Substitutions in a minibinder against a bacterial GrpB family protein

The target was a bacterial GrpB family protein with this sequence: METLEAKIARVVKEEVAVVPYDPRWPAMFAEERRHLLSCLPHDLVGRIEHFGSTAVPGLAAKPIVDILVEVTSLDATRQRIVPILEAQGYDYFWRPSWGDDTPPFYAWFIKRDMNGDRTHHIHMVEAHFEHWDRLKFRDYLIAHPDVAREYGELKLRLSHAHHDDRVSYTAAKGDFIKRVTGKAKGERTPP

The starting minibinder had this sequence: QISFDEFIDFLLKLFKRLSEMMKYIREEADRSGGSSESKRKYKYLRRRRYKVMYILLNLYESY

The two are predicted to dock like this:
């Protein structure tokens, strides 16, 4: 049985490159959505949404499909859903939202193909979690392909940057996300 | 000055050590019935362990 520290060590050493948009990503989402609905308790599972960069047509991204699942109770999720997915070989983490043991936490899963490469990241959260704002960011990029292209170019430069340049590009990525999320939520953009 | 790989190895070793300390405190508490101090130390170590996990998992992820 693998320990948590061994699982983390295995997972953090997996490098995944940013690649051009792959039109198969929507089908990969649809297939996983069908699978989750076929094996998870229907009383616990609500919305299942494709989010993150793979949900934006034309956007360069790591080839890992991000899925956001609404669950009615994270406590029930840990008792009833986690054992189902772990038995199927998903890696599971109980993740803090804020960088320490400050609530809220959420359930996070990695699905892999037969070669062991990550194919999906599945985030299970309750309806009131701020994670749902990530759909507004997604929708904004879909509606503004020029902004999406700018974001993809920024991510590519970050993935190839030398260490010192990486700090600068990481800050620029954070600023980009904040600005666009603000626009997507209808907030005024600072000058 | 340490390399990025050395930093990751340090964090992984720290995570393992925090896990071992938490296990030891839990086992001592089970044998002796526990105490307020033991419970407080366990929570402190748990918080730090989650912080290390957060750093490790986010170093390799992009938005």
């Amino acid at each position: 049985m693998e320990t948590l520290e061994a699982k983390i060590a295995r997972v953090v050493k997996e490098e995944v490159a940013v690649v051009p948009y792959d039109p198969r990503w929507p089908a990969m989402f649809a297939e996983e959505r069908r699978h989750l609905l076929s094996c998870l308790p229907h009383d616990l599972v609500g919305r299942i949404e494709h989010f993150g960069s793979t949900a934006v047509p034309g956007l360069a991204a790591k080839p890992i499909v991000d899925i956001l699942v609404e669950v009615t109770s994270l406590d029930a999720t840990r008792q009833r859903i986690v054992p189902i997915l772990e038995a199927q070989g998903y890696d599971y983490f109980w993740r803090p939202s804020w960088g320490d043991d400050t609530p809220p936490f959420y359930a996070w899963f990695i699905k892999r193909d037969m070669n062991g490469d990550r194919t999906h990241h599945i985030h299970m959260v309750e309806a009131h979690f701020e994670h749902w704002d990530r759909l507004k960011f997604r929708d904004y990029l879909i509606a503004h392909p020029d902004v999406a292209r700018e974001y993809g170019e920024l991510k590519l430069r970050l993935s190839h940057a030398h260490h010192d340049d990486r700090v600068s590009y990481t800050a620029a990525k954070g600023d980009f996300i904040k600005r666009v999320t603000g626009k997507a939520k209808g907030e005024r953009t600072p000058p | 000055q340490i390399s990025f790989d050395e930093f990751i190895d340090f964090l992984l070793k720290l995570f393992k050590r925090l896990s071992e300390m938490m296990k030891y405190i839990r086992e001592e508490a089970d044998r002796s019935g526990g105490s307020s101090e033991s419970k407080r130390k366990y929570k402190y170590l748990r918080r730090r362990r989650y912080k290390v996990m957060y750093i490790l998992l986010n170093l390799y992820e992009s938005y």

All structures and binding outcomes described here were predicted by computation, and none came from an experiment.

The first mutant, L12Y, was computed to be unfavorable relative to the starting design. In the binder's first helix, L12 had rested against I8, A9 and V12 on a target helix. With tyrosine there, the binder could not be placed reliably. That small aliphatic patch probably suited leucine better than a larger ring with a polar tip.

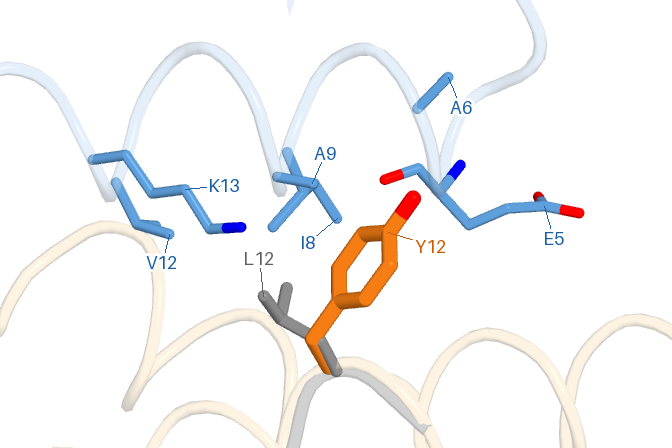
L12Y overlaid on the earlier pose near target I8, A9 and V12, with the old side chain gray, the new one orange and target residues blue. Each close-up shows one of several predicted models, with close polar atoms joined by dashes; only those that persist from model to model count as bonds in the text.

Q1M/Y60Q was computed to be favorable and became the running best. In the binder's second helix, Y60 had made a backbone hydrogen bond with target K62, whereas Q60 lay against target V11 and V12 and hydrogen-bonded to R118. Binder M1 only grazed target D164. Elsewhere, binder Y54 gained contact with target P96, and binder Y63 with target F51 and G52. Glutamine's mix of packing and hydrogen bonding seemed the likelier cause, although neither substitution was tested alone.

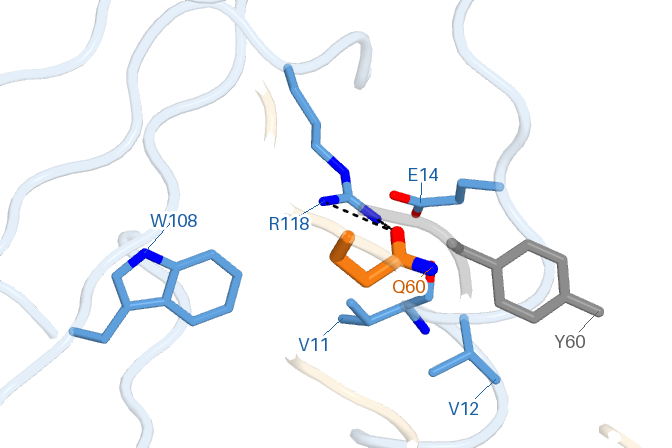
Y60Q with target V11, V12, E14, W108 and R118.

L59Y came out as strongly unfavorable in the computation. Binder L59, late in the second helix, had only brushed target K62, and the mutant had no dependable bound arrangement. So faint a contact did not explain so large a penalty, though the ring may have lacked room.

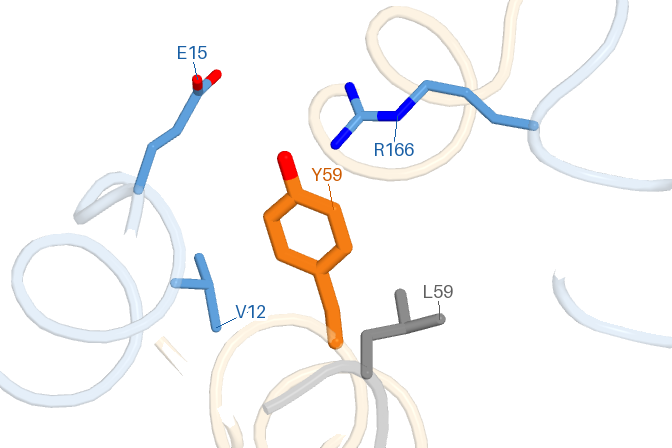
L59Y superimposed on the earlier pose, beside target V12, E15 and R166.

Y54F/L57V was also computed to be highly unfavorable. On the binder's second helix, Y54 had contacted target P96 and G99, while L57 had sat against F93 and R95 of a target strand. The mutant's placement was uncertain. Valine is shorter than leucine and less suited to a helix, which might have mattered, but its effect could not be separated from the loss of the tyrosine hydroxyl.

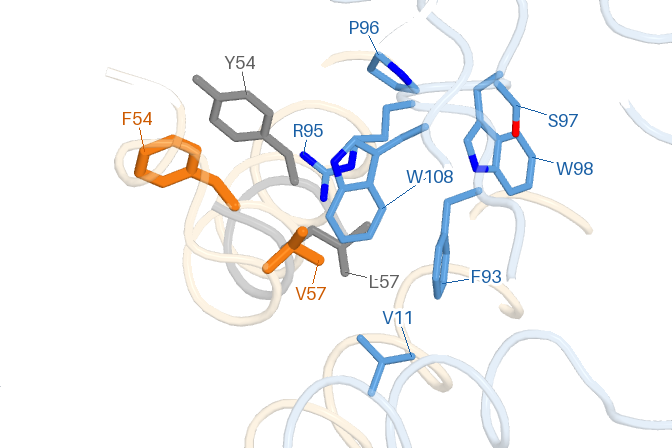
Y54F/L57V among target F93, R95, P96 and W108.

For R47K/L57Y, the computed effect was strongly unfavorable. Binder R47 had lain against the acidic target loop residues D100 and D101, and binder L57 against target F93 and R95. No trustworthy complex emerged to show new contacts. Lysine kept the positive charge, so crowding by tyrosine was a plausible cause, but either substitution could have been responsible.

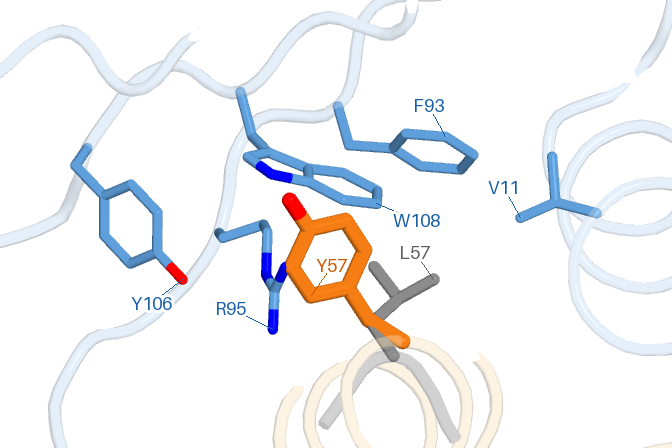
L57Y overlaid on the earlier pose, with target F93, R95, Y106 and W108.

Y54S was computed to be favorable and joined Q1M/Y60Q in the running best. Binder Y54 had touched target P96 and G99, whereas serine kept only the G99 contact. The contacts alone did not account for the gain. A small polar side chain may have fitted more easily beside this target loop.

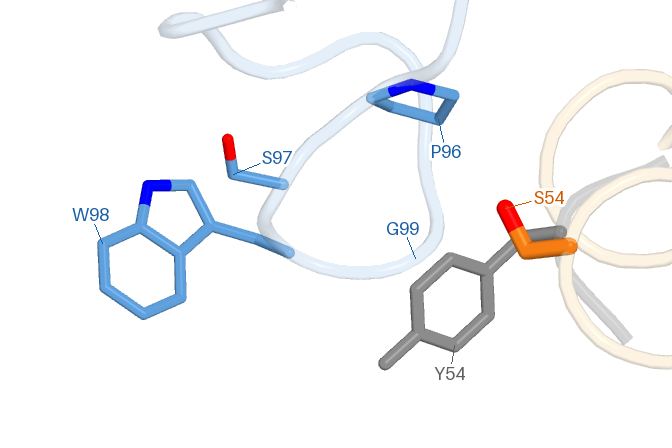
Y54S beside target P96, S97, W98 and G99.

The prediction for L12K/Y50W was strongly unfavorable. Binder K12 retained contact with target V12 but lost I8 and A9. Binder W50 kept the tyrosine's contacts with target P96, D100, D101 and F105 and added W94. Binder M53 also gained contact with target R95, while binder S62 lost its hydrogen bond to target H121. Placing a charge on the aliphatic patch was a likely cost, consistent with the preference for leucine suggested by L12Y, but tryptophan could not be cleared.

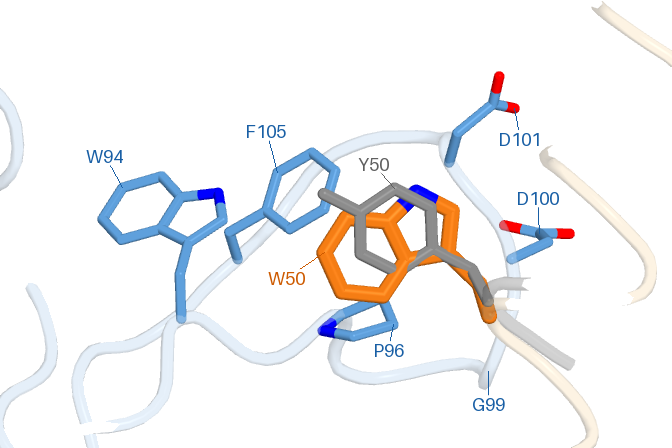
Y50W with target W94, P96, D100, D101 and F105.

K16Y was computed to be about neutral and was not carried forward. In the binder's first helix, K16 had scarcely reached target E5. Tyrosine made fuller contact with it, and binder R47 gained a hydrogen bond to target T102. The added contacts brought no clear predicted benefit.

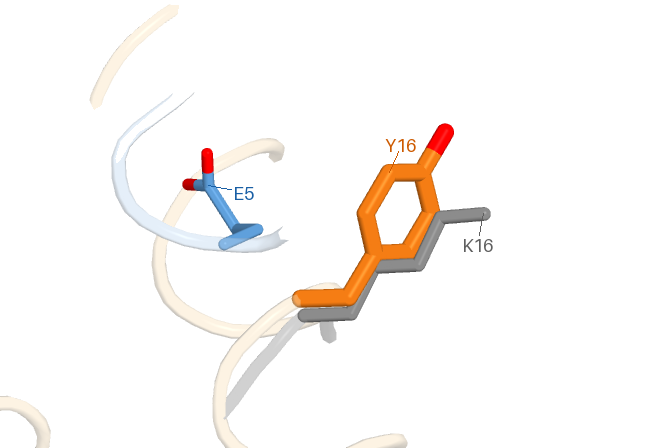
K16Y next to target E5.

D9Y/R47M was computed to be very unfavorable. Binder D9, in the first helix, had lightly touched target K13, and tyrosine found no consistent partner. Binder M47 stayed against target D101 but lost the arginine's contact with D100. Each substitution removed a charge near an opposite charge on the target, so weaker electrostatic attraction at either site could have explained the result.

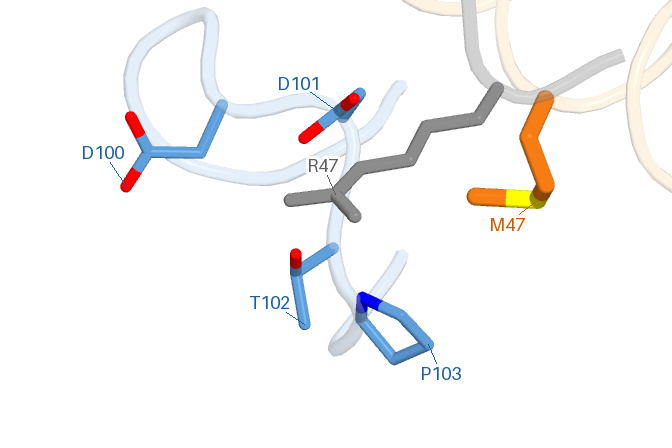
R47M beside target D100, D101, T102 and P103.

With M1K/Q60E, the computed outcome was again strongly unfavorable. Binder M1 lay against target D164 in the running best, and lysine added a salt bridge there. Binder E60, however, lost the glutamine's packing against target V11 and V12 and its hydrogen bond to R118, and merely skimmed V12 and K62. The binder's tail also shifted: E61 gained a salt bridge to target R134, S62 lost target I64 and H121, and Y63 exchanged target F51 for F137. A carboxylate may have been poorly tolerated near the target valines and E14, though Q60E was not isolated.

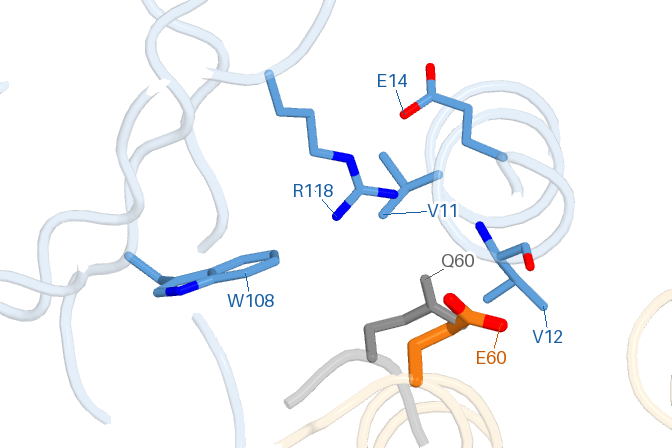
Q60E with target V11, V12, E14, W108 and R118.

R49Y was computed to be unfavorable. From the binder's second helix, R49 had formed a salt bridge with target E5, while tyrosine made only glancing contact with target L4 and E5. Binder F15 also lost target L4, and binder Y63 lost a hydrogen bond to target R134. The cost could have come from the missing charge or from these wider disturbances.

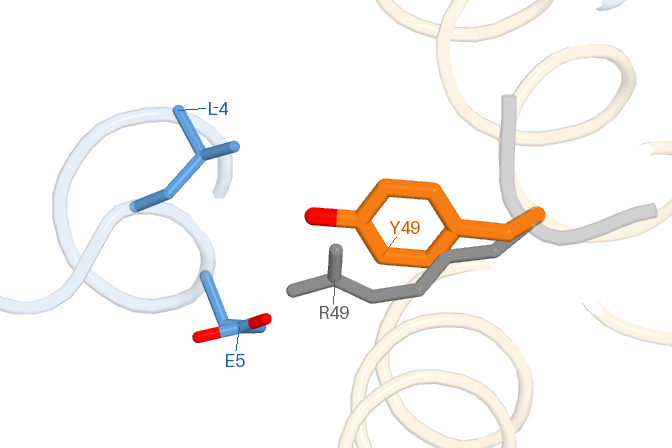
R49Y near target L4 and E5.

K51R/M53Q gave a favorable computed result and was carried into the running best. Both positions lay in the binder's second helix. R51 contacted target D100 as lysine had, and Q53 preserved the methionine's contact with target I8 while adding a hydrogen bond to the backbone of target W94. Binder Y63 gained backbone hydrogen bonds with target S53 and D66 and contact with H123, although binder R49 lost its salt bridge to target E5. An amide able to satisfy the target strand's backbone plausibly helped, but the credit belonged to the pair.

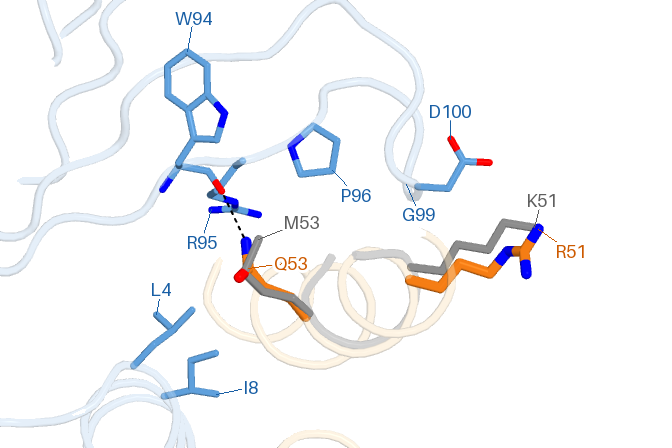
K51R/M53Q among target I8, W94, R95, P96 and D100.

S3A made essentially no computed difference, so the running best stood. Serine and alanine in the binder's opening loop both just reached target D164, and binder Y63 lost its packing against target D66. The serine hydroxyl appeared to contribute little.

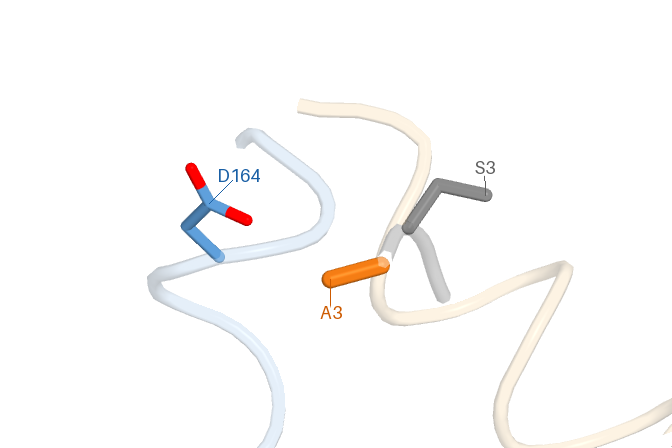
S3A next to target D164.

K16L/R51E was computed to be strongly unfavorable. Binder L16 contacted target E5, as K16 did in the running best. Binder E51 remained against target D100, now putting like charges together. Binder R49 regained its salt bridge to target E5, but binder Y63 lost its contacts with target D66 and H123. Repulsion from the acidic loop was the likelier explanation, especially as binder position 16 had tolerated tyrosine, though leucine might have contributed.

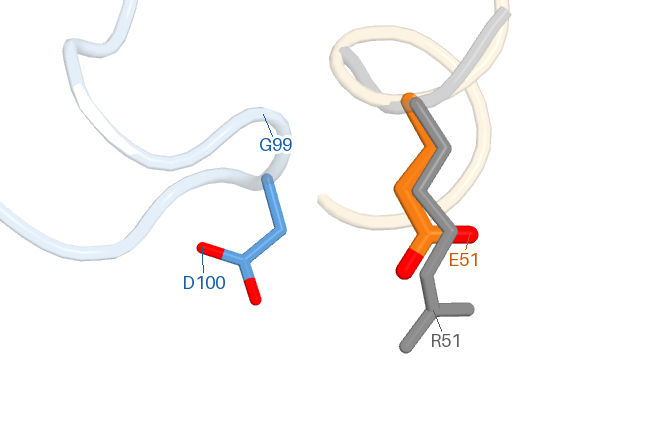
R51E beside target G99 and D100.

The computed effect of E61W was highly unfavorable. In the binder's tail, E61 had formed a salt bridge with target R95, whereas tryptophan only brushed target K62 and K173. Binder S62 lost contact with target K62, and binder Y63 traded backbone hydrogen bonds with target S53 and D66 for one with K173. The charge pair had probably helped position the tail, a role that a bulky neutral ring could not fill.

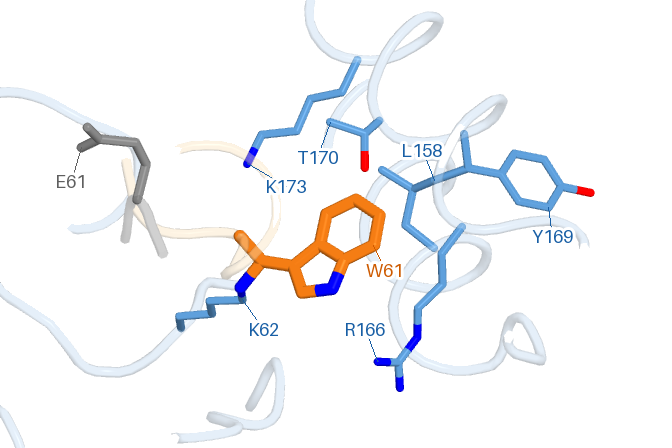
E61W with the old binder overlaid on the new pose, near target K62, Y169, T170 and K173.

The best design overall was Q1M/K51R/M53Q/Y54S/Y60Q. It was computed to be far more favorable than the start, and its interface was predicted with confidence. Its sequence was: MISFDEFIDFLLKLFKRLSEMMKYIREEADRSGGSSESKRKYKYLRRRRYRVQSILLNLQESY

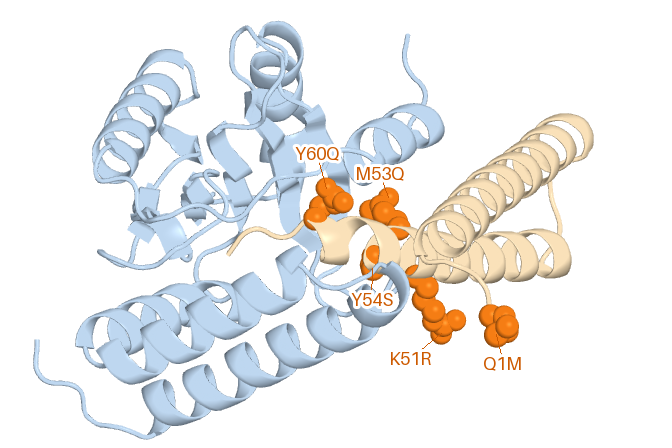
The whole final complex, with the target pale blue, the binder pale orange and the side chains that differ from the start as orange spheres.

Taken together, the predictions favored a binder with nonpolar side chains against the target's first helix and the nearby strand. Binder L12, F15 and L56 covered the patch around target I8 and V12, and binder L57 met target F93 and R95. At the acidic target loop containing D100 and D101, they favored positive charge, supplied by binder R46, R47 and R51, with aromatic Y50 alongside and a small serine at position 54. Glutamines at binder positions 53 and 60, each introduced with another substitution, combined packing with hydrogen bonds to the target's W94 backbone and R118, respectively. In the binder's tail, the favored arrangement paired acidic E61 with target R95, hydrogen-bonded S62 to target D66 and H121, and set Y63 among target F51, H123, R134 and I177.

The predictions argued against tyrosine at binder positions 12, 49 and 59 and tryptophan at 61. On the less certain evidence of paired substitutions, they also discouraged replacing binder L57 or R47, putting lysine at 12, or placing a negative charge at 51 or 60.